The target was prephenate dehydrogenase from Celerinatantimonas.

Target sequence: MNQEKVIEQLKINIKAIYHKAVDADKVISAQQADGLGQFDKIFVNDSPFSTEADHFLPYVEELANDLLRLQQCEDEQDFKKVLETLVVKIELAHKTLASFKQLLG

Starting minibinder: RKKNKKSLDTIFEIIQKIQKYLIRQIKKNGKSRLFEIFEKLLDGGDGSDEILDYLDDDDDDDDDDDDDDEEFDKFLNIKIR

Structure prediction before any mutation:
């Protein structure tokens, strides 16, 4: 099992999401200050995210917490279960950030 | 040239449809494609390039210095507490 290799790859992916989220949140804050659009949360209720926020960084915090939880898993089956949910969240966050950047232009 | 500036509510309305579509595809297939690639990596495969290709968002030559990782590492340590 290459759990350490998986953890390092996840850090790389979450780091990329973090930096994109910082940039996206700057745009969101600026447009909210100008009164351009109202929305209550970024991710649909159907998603595995427990967080509900109108900025990306609270969702990235959930990813970071999940990564820490994954590192503390003692059982391989538990590791895979936590990994599966975390990867779905990463896939959704990545697609959402990419779509946000594309739709802004 | 005039740019049409979309409001945030319109942008996120479209984005949430994309999210619902992706969630439906994951449920239909039983697991996400990204997770299948991570399973290969976990089993000792060379999946790192496949993950990068699937996500397809690191093609920019925005080379951040290693010092920029310090901000992310700080984020991880502060927020986890």
């Amino acid at each position: 099992m290459n759990q350490e290799k998986v953890i390092e790859q996840l850090k790389i992916n979450i780091k990329a999401i973090y930096h994109k989220a910082v940039d996206a949140d700057k745009v969101i804050s600026a447009q909210q200050a100008d009164g351009l659009g109202q929305f209550d949360k970024i991710f649909v209720n159907d998603s595995p995210f427990s967080t509900e926020a109108d900025h990306f960084l609270p969702y990235v915090e959930e990813l970071a917490n999940d990564l820490l939880r994954l590192q503390q898993c003692e059982d391989e089956q538990d590791f895979k279960k936590v990994l599966e949910t975390l990867v779905v969240k990463i896939e959704l966050a990545h697609k959402t950030l990419a779509s946000f950047k594309q739709l802004l232009g | 040239r005039k740019k049409n500036k979309k409001s945030l509510d319109t942008i996120f309305e479209i984005i949430q449809k994309i999210q619902k579509y992706l969630i439906r595809q994951i449920k239909k297939n039983g697991k996400s494609r990204l997770f299948e690639i991570f399973e290969k990596l976990l089993d000792g495969g060379d999946g790192s390039d496949e993950i990068l290709d699937y996500l397809d968002d690191d093609d920019d030559d925005d080379d951040d210095d290693d010092d920029d990782d310090e901000e992310f590492d700080k984020f991880l340590n502060i927020k986890i507490r």

All structures and binding outcomes here were predicted from modeled complexes, not measured.

## Mutant 1

Seemingly, the Ile15→Leu/Ile18→His/Phe35→Asn/Phe72→His mutant's predicted affinity was far below that of the incumbent, the starting design. The binder's Ile15 (helix 1) had rested against target Phe100 and Leu103, Phe35 (helix 2) against target Leu83 and Val87, and Phe72 (helix 4) against target Ile14 and Tyr18. Polar replacements may have suited such greasy surfaces poorly, but no reliable pose emerged to show this.

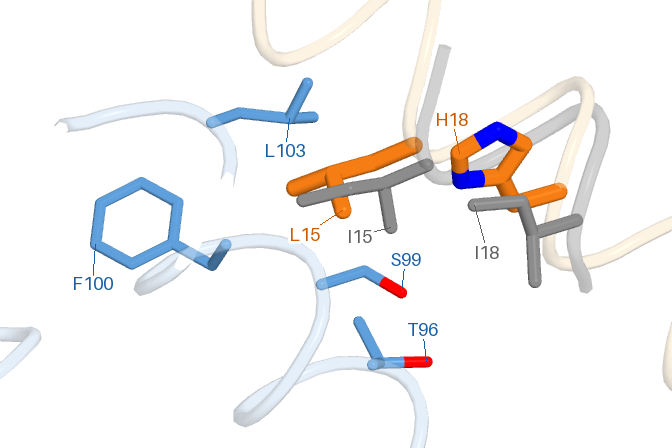
Ile15→Leu/Ile18→His near target Thr96, Ser99, Phe100 and Leu103, with old side chains gray, new ones orange and target residues blue. The close-ups each come from a single predicted structure, whose polar contacts are dashed; a bond that most other predictions lack is treated as absent in the text.

## Mutant 2

Given Leu41→Asp/Gly44→Lys/Asp60→Glu/Lys79→His, predicted binding dropped. In binder helix 2, Leu41 had lain against target Lys5, Val6 and Gln9, whereas Asp only grazed that surface. A short, charged side chain probably covered it poorly. The loop edits had little contact, and His79 still met target Glu61.

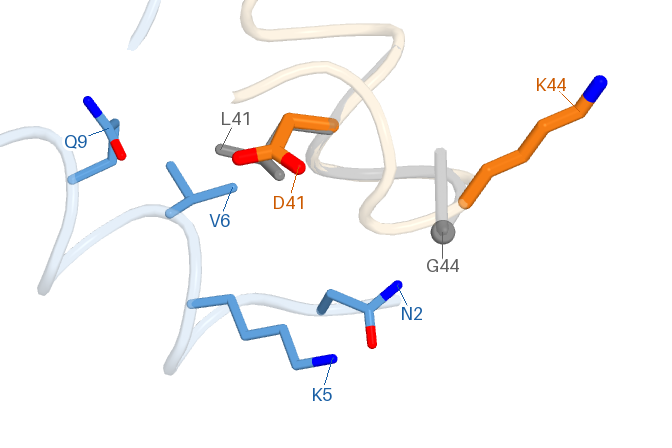
Leu41→Asp/Gly44→Lys near target Asn2, Lys5, Val6 and Gln9.

## Mutant 3

After Ile14→Met/Gln16→Val/Gly45→Asp/Asp57→Asn, the binder showed predicted parity with the incumbent, which stayed. Val16 in helix 1 gave up hydrogen bonds to the backbone of target Lys41 and Ile42, and Asn57 lost a loop salt bridge to target Lys20. Neither link appeared essential. Met14 still covered target Leu103.

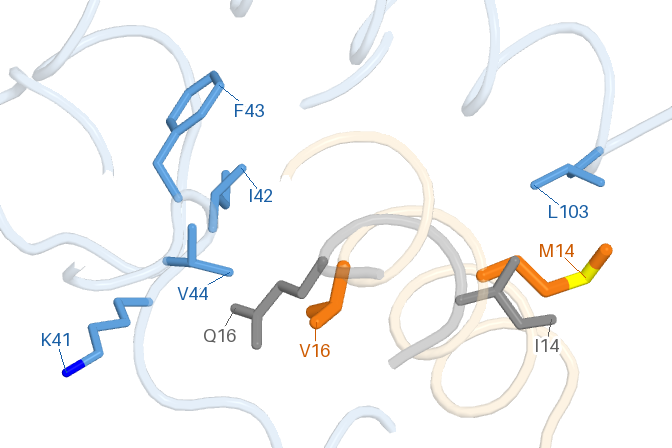
Gln16→Val/Ile14→Met near target Lys41, Ile42, Val44 and Leu103.

## Mutant 4

What Leu8→Ile/Asp9→Thr/Ile23→Asn/Phe75→Ile produced was weaker predicted binding. Ile8 kept its predecessor's contacts, but polar Asn23 in helix 1 largely left target Asp46, Ser47 and Leu92. In binder helix 4, the smaller Ile75 no longer reached target Tyr18, Val60 or Glu61. Either loss could have outweighed Thr9's new hydrogen bond to the target backbone.

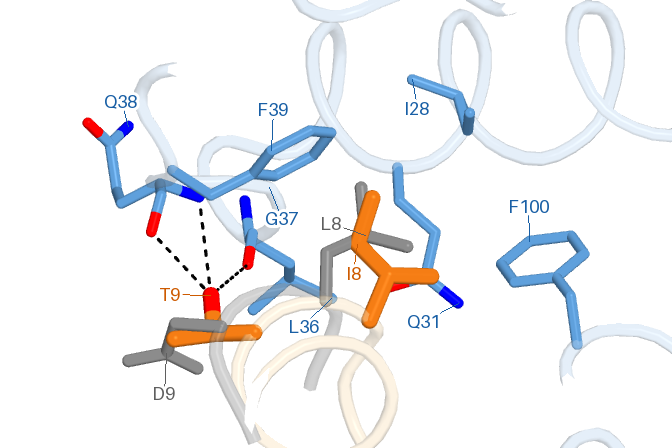
Leu8→Ile/Asp9→Thr near target Ile28, Gln31, Gly37, Gln38 and Phe100.

## Mutant 5

The Leu8→Val/Leu22→Arg/Ile23→Leu/Phe35→Ala mutant's computed affinity seemed about level with the incumbent's, and it was not kept. Leu23 preserved Ile's packing, and Arg22 in helix 1 added a salt bridge to target Glu91. Val8 and Ala35 both covered less of the target, so either their lost contacts were dispensable or gains elsewhere masked the cost.

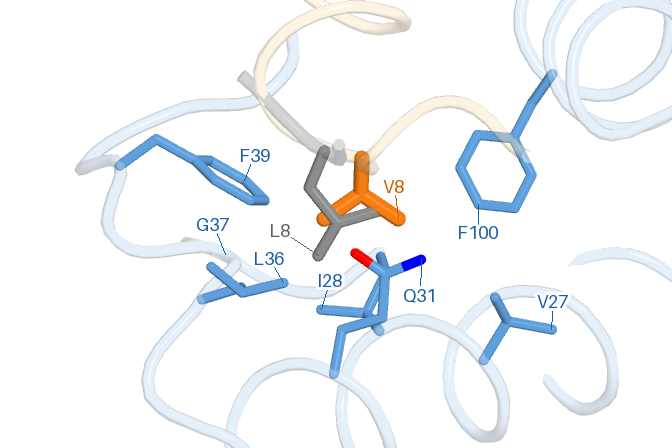
Leu8→Val near target Ile28, Gln31, Phe39 and Phe100.

## Mutant 6

Predicted binding fell given Lys20→Arg/Leu34→Asn/Gly44→Glu/Phe72→Tyr. Arg20 and Tyr72 kept their predecessors' partners. The clearer change was in helix 2, where Leu34 had packed against target Val87 and Glu91 and Asn barely did, suggesting a need for hydrophobic bulk. Binder Leu55 also lost its hold on target His94.

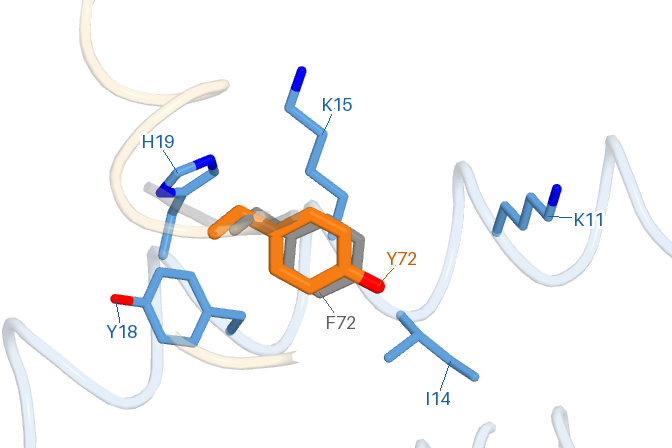
Phe72→Tyr near target Ile14, Lys15 and Tyr18.

## Mutant 7

After Ile11→Val/Asp58→Ser/Asp68→Glu/Asp69→Ser, modeled affinity roughly matched that of the incumbent, which remained. Val11 in helix 1 traded target Phe100 for Leu104, still a hydrophobic partner. Ser69 replaced a salt bridge to target Lys15 with a hydrogen bond. Glu68 bonded to target His19 but approached the like-charged Asp23, perhaps cancelling any benefit.

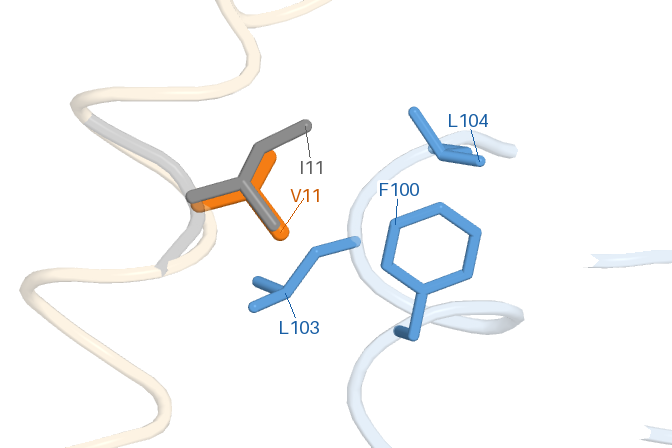
Ile11→Val near target Phe100, Leu103 and Leu104.

## Mutant 8

Asp9→Glu/Ser48→Val/Phe75→Trp/Leu76→Trp produced tighter predicted binding, and this mutant became the incumbent. In helix 4, Trp75 kept Phe's partners and added target Ala64, while Trp76 extended from target Ala64 to Leu67 and Leu68. Broad rings plausibly covered this hydrophobic face better, though neither edit was tested alone. Val48 exchanged a hydrogen bond to target Gln9 for packing, and Glu9 made little contact.

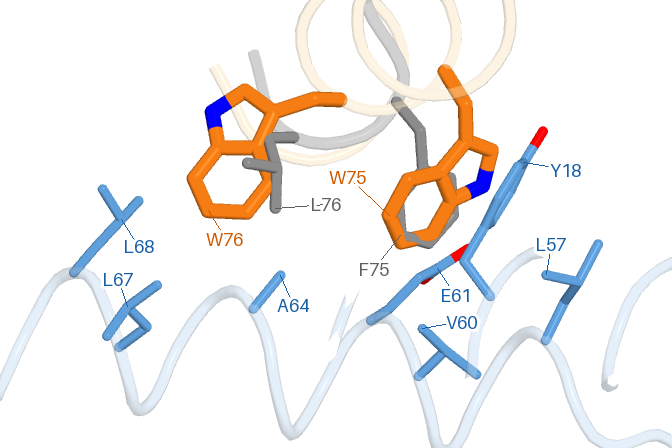
Phe75→Trp/Leu76→Trp near target Tyr18, Val60, Ala64, Leu67 and Leu68.

## Mutant 9

Seemingly, the Lys6→Tyr/Gln16→Lys/Asp64→Val/Trp76→Tyr mutant had about the incumbent's predicted affinity, and it was set aside. Lys16 formed a salt bridge with target Asp40 but lost the backbone bond to target Ile42. Tyr76 held target Ala64 and Leu68 without Leu67, so a smaller ring may have sufficed. The loop residue Tyr6 only brushed target Leu103.

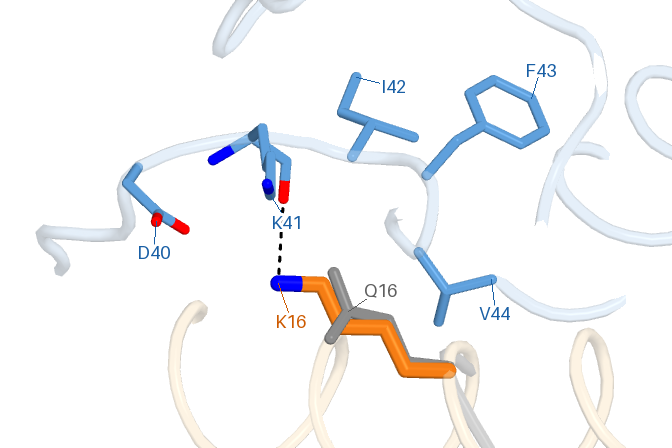
Gln16→Lys near target Asp40, Lys41, Ile42 and Val44.

## Mutant 10

With Leu8→Trp/Arg33→Glu/Asp43→Tyr/Ile80→Tyr, computed binding dropped. Trp8 lost target Phe39, and its helix 1 neighbors Phe12 and Ile15 shed contacts, hinting at crowding. In helix 4, Ile80 had met target Glu61, Ala64 and Leu68, but Tyr found no stable partner. Tyr43 in helix 2 gained contacts with target Met1, Glu76 and Lys80, apparently too little to compensate.

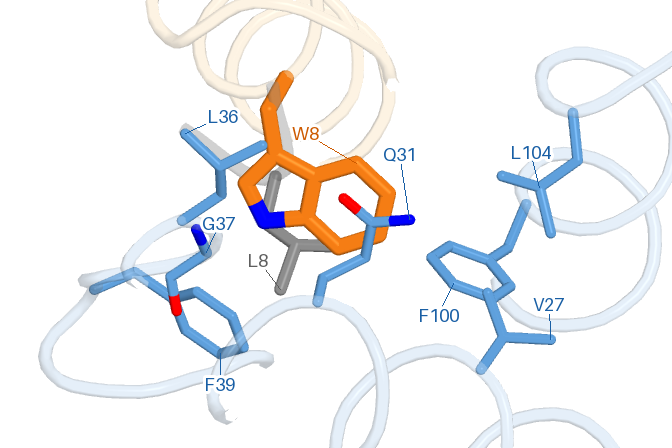
Leu8→Trp near target Gln31, Gly37, Phe39 and Phe100.

## Mutant 11

After Phe12→Tyr/Leu34→Ala/Phe35→Leu/Phe38→Leu, the binder showed a large predicted loss in affinity. Phe12 had filled a hydrophobic pocket of target Ile28, Phe39, Ile42, Phe56 and Phe100. Tyr bonded to the backbone of target Lys41 but lost much of that pocket.

Helix 2 also thinned: Ala34 scarcely reached the target, and Leu38 left target Val6, Gln9, Leu10 and Val87. Since Ala35 had been tolerated earlier, positions 12, 34 and 38 were the likelier causes.

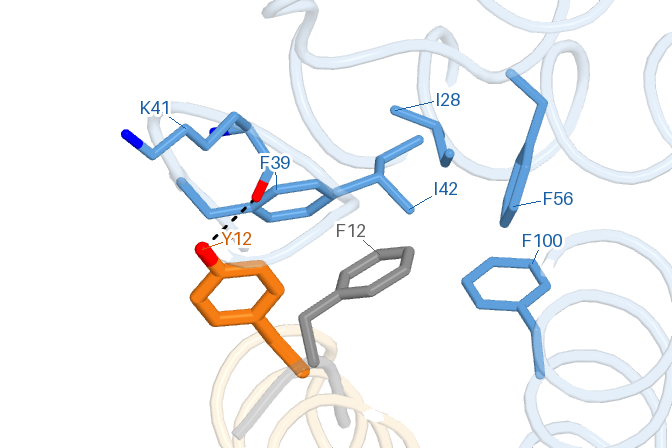
Phe12→Tyr near target Ile28, Phe39, Lys41, Ile42, Phe56 and Phe100.

## Mutant 12

What Ser7→Thr/Ser32→Asn/Asp43→Phe/Leu55→Val yielded was weaker modeled binding. The loop residue Asn32 retained Ser's hydrogen bond to target Glu91, and Phe43 gained packing against target Met1 and Lys80. In helix 3, however, Val55 met target Asn13 in place of His94, losing both packing and a backbone hydrogen bond there, a possible cost of shortening the side chain.

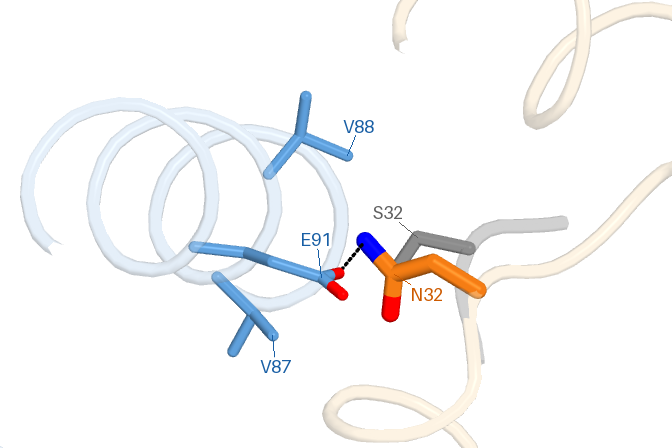
Ser32→Asn near target Val87, Val88 and Glu91.

## Mutant 13

The Ile15→Met/Ile18→Ala/Asp43→Asn/Glu71→Met mutant's predicted affinity appeared about the same as that of the incumbent, which stood. Flexible, nonpolar Met15 kept target Thr96, Ser99 and Phe100, though not Leu103. Ala18 lost target Lys95, and Met71 in helix 4 packed against target Tyr18 without Glu's hydrogen bond. Those lost contacts seemed dispensable.

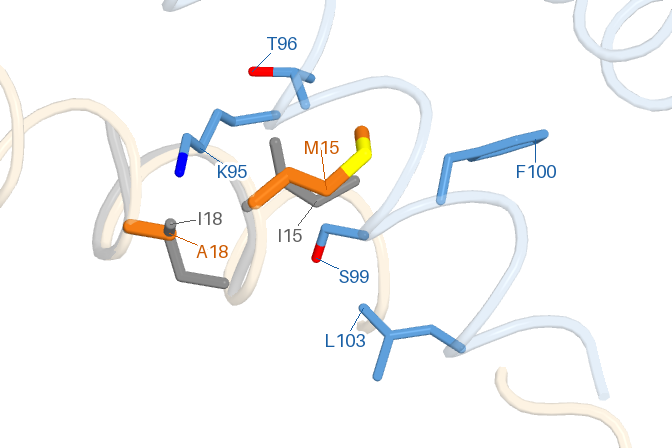
Ile15→Met/Ile18→Ala near target Lys95, Thr96, Ser99, Phe100 and Leu103.

## Mutant 14

Given Lys2→Leu/Lys3→Pro/Asn4→Gly/Lys6→Tyr, predicted binding rose, and this mutant became the incumbent. In the N-terminal loop, Tyr6 packed against target Leu103, which Lys had only skimmed, and Leu2 grazed target Leu104. Binder Glu9 gained hydrogen bonds to the backbone of target Gly37 and Gln38. Tyr6 had brought no net gain in mutant 9, so the neighboring edits may have helped seat it.

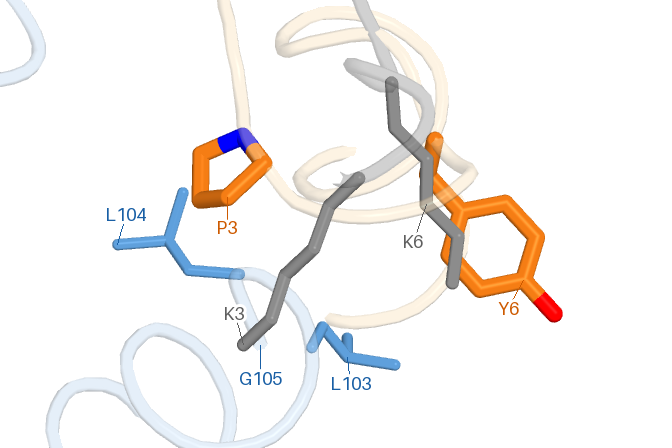
Lys6→Tyr/Lys3→Pro near target Leu103, Leu104 and Gly105.

## Mutant 15

After Glu9→Ser/Tyr54→Trp/Asp57→Lys/Asp62→Glu, the binder showed a computed loss in affinity. Ser9 was probably too short to keep Glu's bonds to the backbone of target Gly37 and Gln38. In helix 3, Trp54 added packing against target His94 but, lacking Tyr's hydroxyl, lost the hydrogen bond to target Glu91. Neither loop edit made lasting contact.

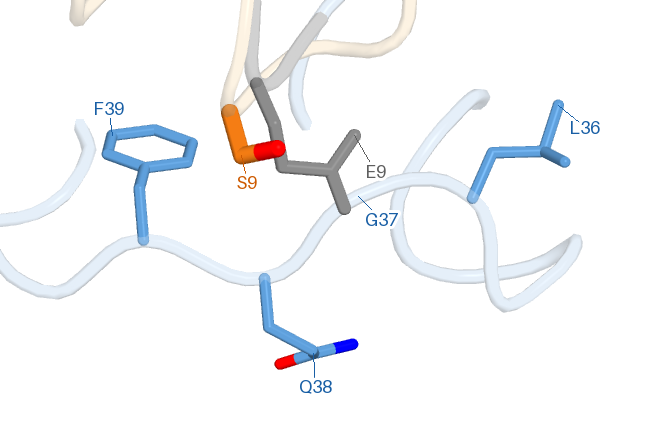
Glu9→Ser near target Gly37, Gln38 and Phe39.

## Mutant 16

Tyr6→Ile/Ile23→Ser/Asp43→Trp/Asp61→Gln produced weaker predicted binding. Ile6 left target Leu103, and binder Glu9 lost its bonds to the target backbone. Ser23 barely reached target Leu92, echoing Asn23 and suggesting that this site needed a larger, nonpolar side chain. Trp43 packed against target Met1 and Lys80, yet, as with Tyr and Phe there, the added contact came with no overall gain.

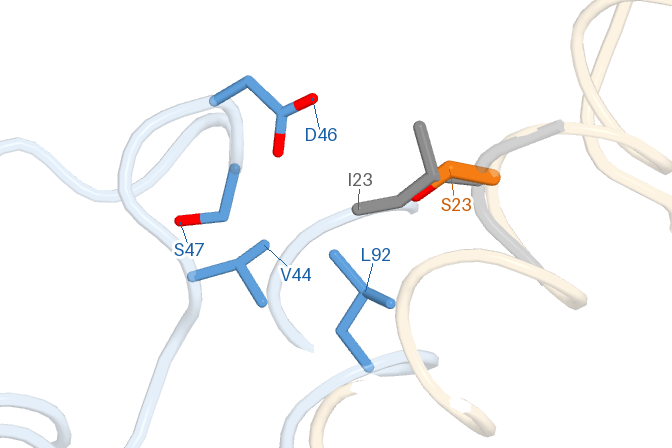
Ile23→Ser near target Val44, Asp46, Ser47 and Leu92.

## What the predictions favor

The best design was mutant 14, which also carried the edits of mutant 8 and was predicted to bind better than the start.

Final sequence: RLPGKYSLETIFEIIQKIQKYLIRQIKKNGKSRLFEIFEKLLDGGDGVDEILDYLDDDDDDDDDDDDDDEEFDKWWNIKIR

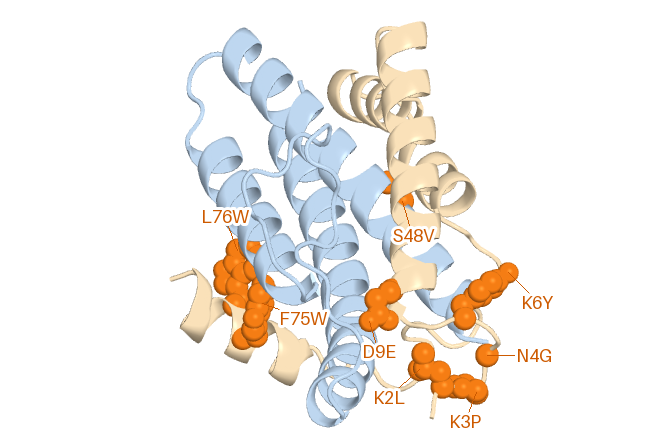
The final complex, with the target pale blue, the binder pale orange and side chains that differ from the start as orange spheres.

Because edits came in groups, each preference is an inference. In binder helix 1, the predictions favor Phe12 and medium-sized nonpolar residues at 8, 11 and 15 around target Phe100, with Ile or Leu at 23 against target Leu92. In helix 2, they favor hydrophobic bulk at Leu34, Phe38 and Leu41 against target Val87 and Val6. In helix 4, they favor Phe72, large aromatics at 75 and 76, and Ile80 along the target face running from Tyr18 to Leu68.

At the edges, they favor keeping Tyr6 with its edited loop against target Leu103, Glu9 near the target backbone, and Tyr54 and Leu55 at target Glu91 and His94. They argue against small or polar residues at binder positions 23, 34 and 41, extra bulk at 8, 12 or 80, and aromatics at 43 added merely to gain contact.